An arginine sits on a helix of the target, a bacterial DUF5615 domain-containing protein, next to a lysine and just ahead of a short loop. The binder, an antibody Fv, is modelled against this patch and a neighbouring helix. All structures here are computed, and the effect of each change is inferred from those predictions rather than measured.

Target: MKFKTDENLPLEVTNMIKRLGHDCLSVRDQNLGGCSDVELIEICNLEHRILVTLDLDFSDIRSYSPNSYAGIIVIRDAIQTIPRLIELTSRAIFLLQTEPIVGLLWIVEESQVRIRGNK

Starting binder: VH: QVQLVQSGAEVKKPGSSVKVSCKASGYNFRESVFHWVRQAPGQGLEWIGWIIALSGNTEYNEKFKGKATITADESTNTAYMELSSLRSEDTAVYYCARITPEDLHFYWGQGTLVTVSS VL: DIQMTQSPSTLSASVGDRVTITCRSSQSSDNDDDDDQLEWYQQKPGKAPKLLIYKASTLQSGVPARFSGSGSGTEFTLTISSLQPDDFATYYCFQNHNTKWTFGQGTKVEVK

Binder residues are marked HC or LC for the heavy or light chain, and numbered sequentially along each. Unmarked residues belong to the target. Each mutant is made from the best design so far, called the parent, and compared with it.

## LC E39W

Does LC E39W enhance binding to the target? No, it greatly reduces predicted binding. In the parent, LC Glu39 of CDR-L1 forms a salt bridge with Arg19. With tryptophan there, the binder has no reliable modelled placement on the target. Losing the charge, adding a bulky ring, or both could be responsible. The parent stays.

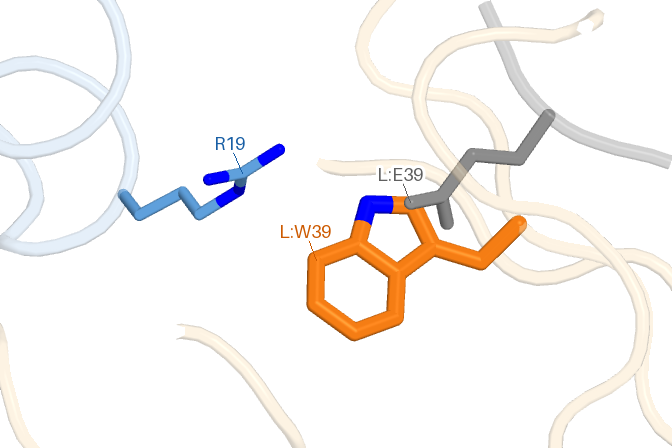
LC E39W beside target Arg19, with the old side chain gray, the new one orange and the target's residues blue. Each close-up shows one of several predicted models, with close polar atoms joined by dashes; the description keeps to bonds found in a majority of the models.

## LC N96L

True or false: LC N96L strengthens binding. True, predicted binding improves. LC Asn96 in CDR-L3 hydrogen-bonds to the backbone of Lys18. Leucine gives up that bond and lies against both Lys18 and Arg19, while LC Gln37 gains a hydrogen bond to Arg19. Lysine and arginine have long hydrocarbon stems beneath their charged tips, which probably suit a nonpolar neighbour. This mutant becomes the parent.

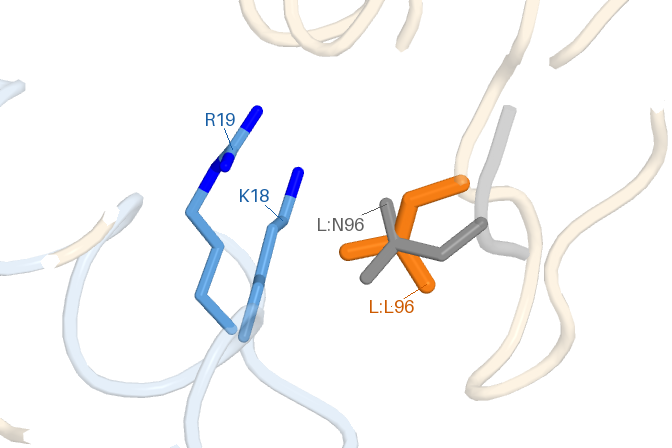
LC N96L with target Lys18 and Arg19.

## HC I52Q

What happens to binding when HC I52Q is introduced? It is predicted to increase. HC Ile52 in CDR-H2 only grazes Leu20, Gly21, His22 and Gln97. Glutamine hydrogen-bonds to His22 and to the backbone of Leu20 and Gly21, where the helix gives way to the loop. These bonds, which isoleucine's side chain cannot make, seem to outweigh the loss of one between HC Ser55 and Gln97. The change is carried forward.

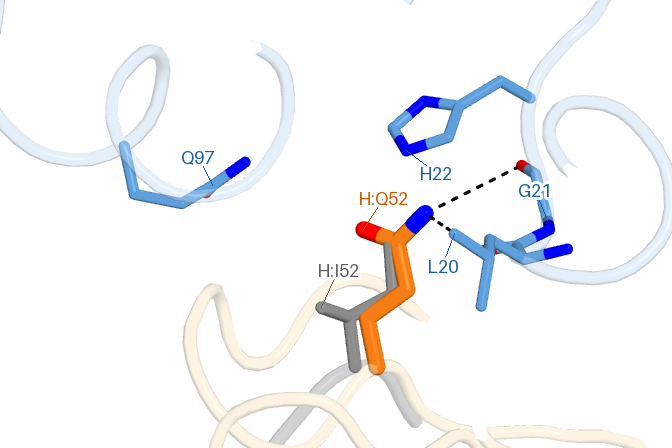
HC I52Q among target Leu20, Gly21, His22 and Gln97.

## HC Q52E

Would HC Q52E make a stronger or a weaker candidate? Much weaker, the prediction suggests. The hydrogen bonds of HC Gln52 vanish, and glutamate merely brushes Leu20, His22, Phe94 and Gln97. The two side chains have nearly the same shape, but a charged carboxylate cannot donate a hydrogen bond. The backbone carbonyls at the end of a helix need donors and disfavor negative charge, which likely explains the drop. Glutamine stays.

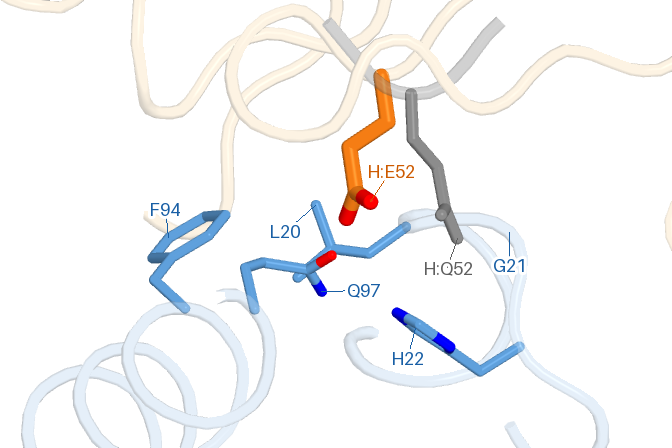
HC Q52E with target Leu20, Gly21, His22, Phe94 and Gln97.

## LC W101Y

Is binding lower or higher after LC W101Y? Higher, as modelled. LC Trp101 in CDR-L3 rests against Arg19, whereas tyrosine hardly reaches it. LC Gln37 gains a backbone hydrogen bond with Arg19, HC Leu104 loses one, and LC Thr99 comes away from Asp23. These contacts do not clearly explain the gain, though a smaller ring may let the neighbours settle around the arginine. The parent now carries HC I52Q and LC N96L/W101Y.

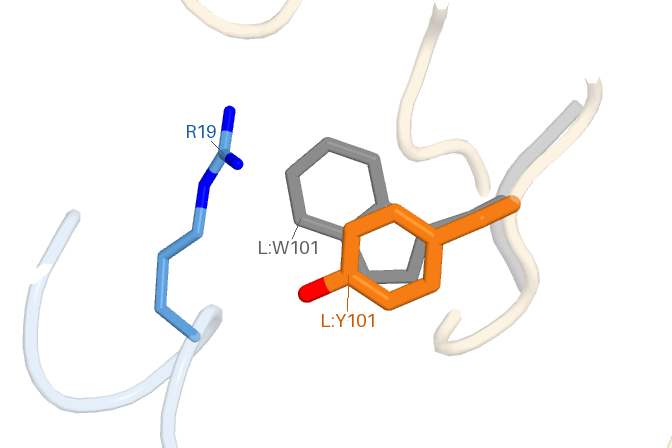
LC W101Y next to target Arg19.

## LC N31T

Does LC N31T enhance binding? No, predicted binding is essentially unaltered. LC Asn31 in CDR-L1 lies against Asp29, while threonine makes only glancing contact with Leu25 and Gln30. The contact with Asp29 apparently contributes little, and the parent is kept.

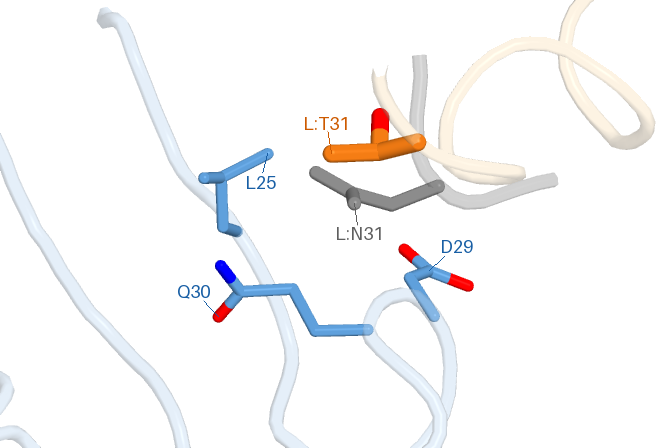
LC N31T near target Leu25, Asp29 and Gln30.

## LC L96Q

True or false: LC L96Q strengthens binding. False; predicted binding gets weaker. Like LC Leu96, glutamine leans on Lys18, but it also hydrogen-bonds to that residue's backbone and to Arg19. Elsewhere, HC Leu104 regains its backbone bond with Arg19 and LC Lys55 pairs with Glu12, while LC Gln37 loses its bonds to Arg19.

Leucine has now outperformed both asparagine and glutamine, so nonpolar packing seems to be worth more here than hydrogen bonding. It remains in place.

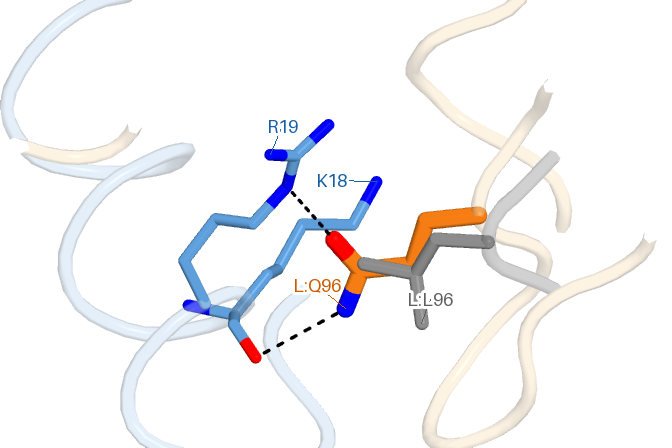
LC L96Q with target Lys18 and Arg19.

## HC P101E

Suppose HC P101E is introduced: what happens to binding? It is expected to decrease. HC Pro101 in CDR-H3 nestles against Met16, Leu20, Ser90 and Phe94, bridging the two helices. Glutamate keeps only Ser90 and Phe94. A charge probably fits this largely hydrophobic surface poorly, and the loop may also miss proline's rigidity. New contacts elsewhere, including a salt bridge from LC Lys55 to Glu12, do not compensate. Proline stays.

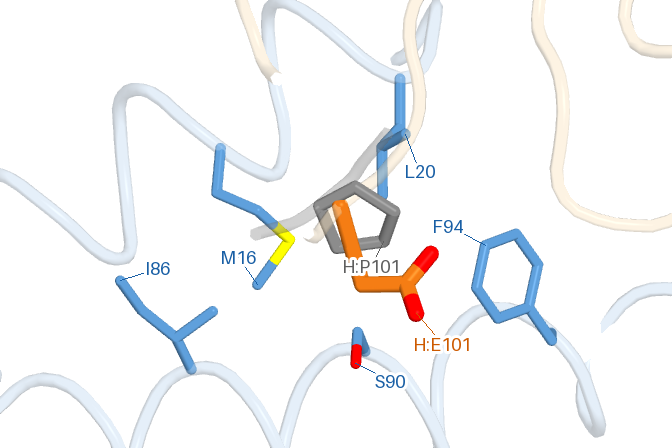
HC P101E facing target Met16, Leu20, Ile86, Ser90 and Phe94.

## LC E39D

Would LC E39D be a stronger or a weaker candidate? Neither; it seems equivalent in the prediction. Aspartate is shorter than LC Glu39 but preserves the salt bridge with Arg19. LC Asp33 picks up contacts with Lys18, Leu25 and Ser26, and LC Gln37 loses its backbone bond with Arg19. Set beside the tryptophan mutant, this suggests that the position favors an acid of either length. The parent is unchanged.

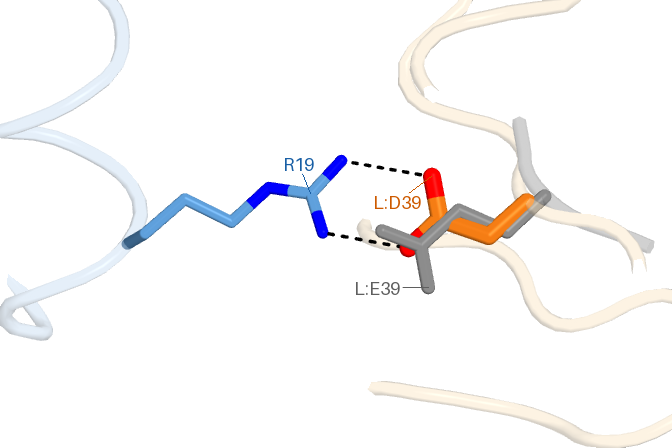
LC E39D beside target Arg19.

## HC V33Y

Is binding lower or higher after HC V33Y? Far lower, according to the model. HC Val33 in CDR-H1 sits against Leu20. Tyrosine keeps that contact and hydrogen-bonds to His22, but HC Gln52 loses its bonds to Leu20 and His22, and HC Pro101 loses touch with Met16. CDR-H2 instead gains contacts with Gln97 and Thr98. The large ring appears to push its neighbours out of favorable positions, and valine is retained.

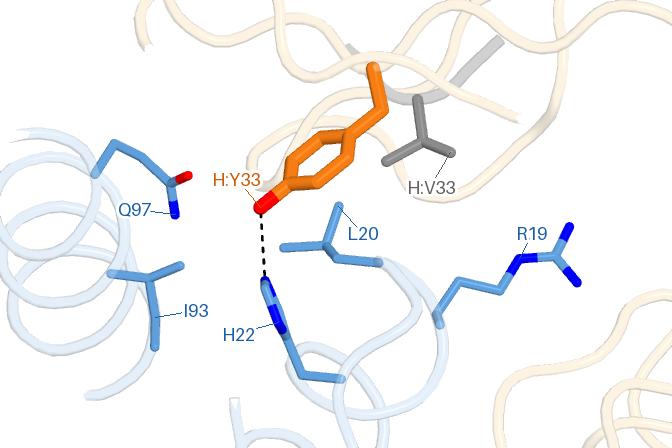
HC V33Y among target Arg19, Leu20, His22, Ile93 and Gln97.

## LC N31D

Does LC N31D enhance binding? No, computed binding is about the same. Aspartate touches Asp29, as LC Asn31 does, and adds a salt bridge with Lys18. It also brings a negative charge close to that of Asp29, so attraction and repulsion may cancel. The change is not kept.

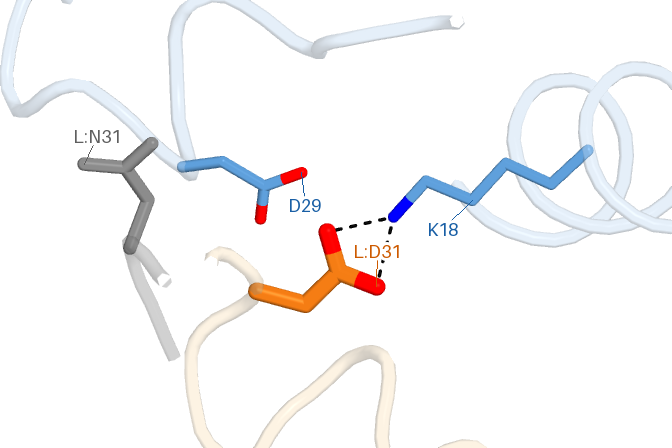
LC N31D with target Lys18 and Asp29, the old binder laid onto the new pose.

## LC D32N

True or false: LC D32N strengthens binding. False; predicted binding is essentially unchanged. LC Asp32 in CDR-L1 only skims Asp29, and asparagine has no consistent contact with the target. Removing so peripheral a charge seems to matter little. HC Gln52 also loses its bond to His22, with no evident net cost. The parent stands.

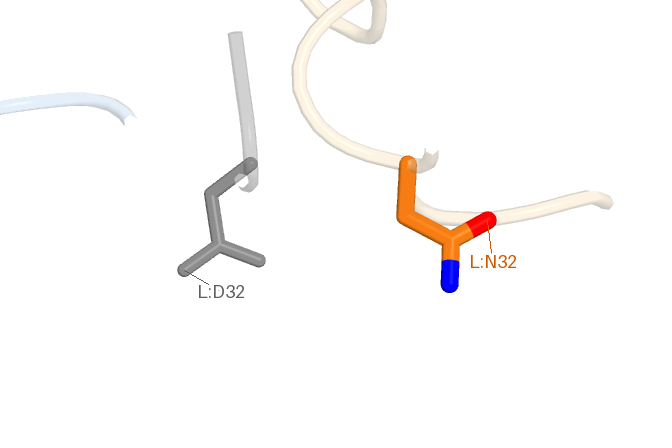
LC D32N, with the old binder laid onto the new pose and no target residue close enough to draw.

## LC D32L

What happens to binding with LC D32L? It is predicted to stay put. Leucine, like LC Asp32, makes only faint contact with Asp29. Acidic, neutral polar and hydrophobic side chains all fare alike here, presumably because the position lies at the rim of the interface. Aspartate stays.

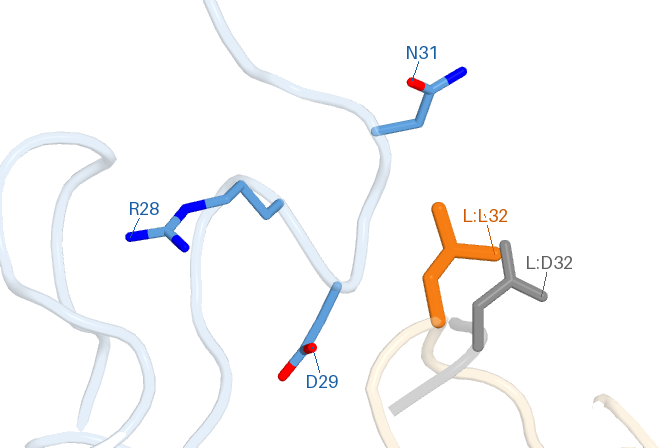
LC D32L near target Arg28, Asp29 and Asn31.

## LC Q37D

Would LC Q37D be a stronger or a weaker candidate? Neither; the two are modelled as comparable. LC Gln37 in CDR-L1 hydrogen-bonds to Asn15 and Arg19. Aspartate trades those bonds for a salt bridge with Lys18, apparently an even exchange along this polar face of the helix. Glutamine is kept.

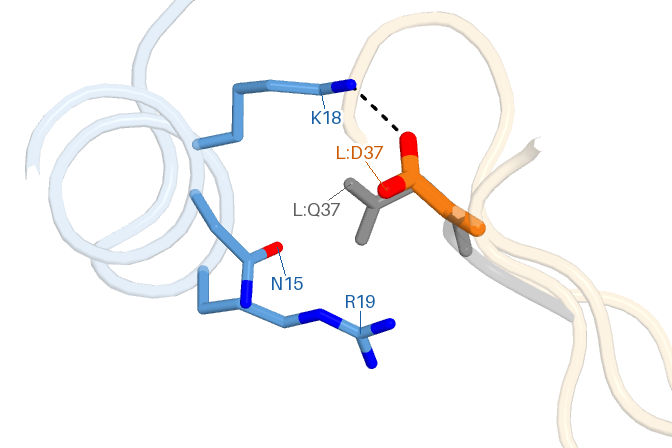
LC Q37D with target Asn15, Lys18 and Arg19.

## HC L54Y

Is binding lower or higher after HC L54Y? Neither; it is predicted to be essentially the same. HC Leu54 in CDR-H2 rests on Phe94 and Gln97. Tyrosine preserves both contacts and adds a hydrogen bond to His22. There seems to be room for the ring, but the extra bond brings no clear benefit. The parent stays.

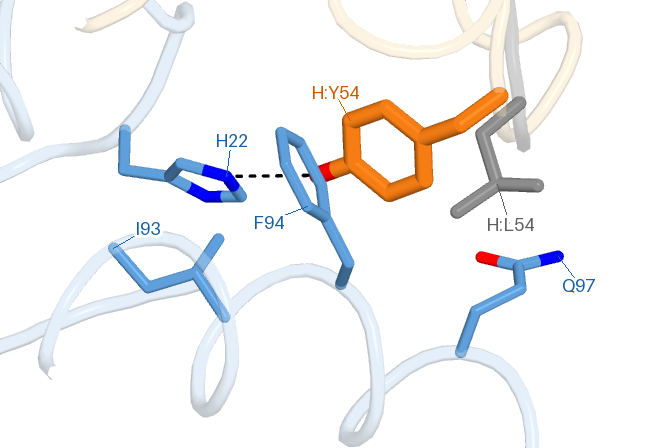
HC L54Y among target His22, Ile93, Phe94 and Gln97.

## What the target wants

The best design carries HC I52Q and LC N96L/W101Y. Its interface is modelled with confidence, and its predicted binding is far better than that of the starting binder.

Final binder: VH: QVQLVQSGAEVKKPGSSVKVSCKASGYNFRESVFHWVRQAPGQGLEWIGWIQALSGNTEYNEKFKGKATITADESTNTAYMELSSLRSEDTAVYYCARITPEDLHFYWGQGTLVTVSS VL: DIQMTQSPSTLSASVGDRVTITCRSSQSSDNDDDDDQLEWYQQKPGKAPKLLIYKASTLQSGVPARFSGSGSGTEFTLTISSLQPDDFATYYCFQLHNTKYTFGQGTKVEVK

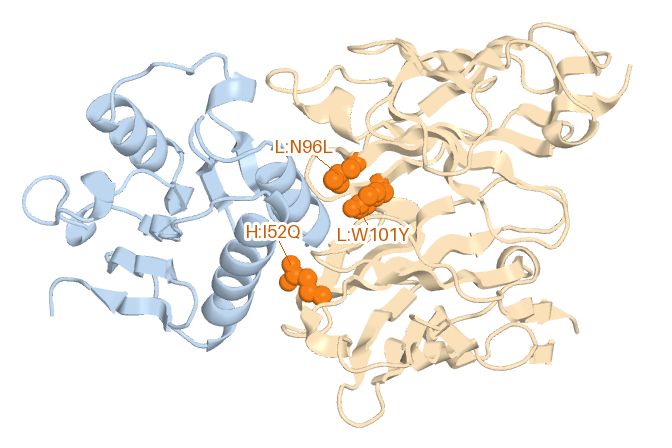
The whole final complex, with the target pale blue, the binder pale orange and the side chains that differ from the start as orange spheres.

Around Lys18 and Arg19, the predictions favor an acid at LC 39 to pair with the arginine, leucine at LC 96 to lie along both residues, and tyrosine over tryptophan at LC 101. At the end of that helix, they favor a neutral hydrogen-bond donor, glutamine at HC 52, for the Leu20 backbone and nearby His22. On the surface formed by Met16, Leu20 and Phe94, they favor compact nonpolar side chains: valine at HC 33 and proline at HC 101.

The changes tried at LC 31, LC 32, LC 37 and HC 54 make little predicted difference. Those to avoid are bulky rings at LC 39 and HC 33, glutamate at HC 52 and HC 101, and polar amides at LC 96, even when they offer a new hydrogen bond.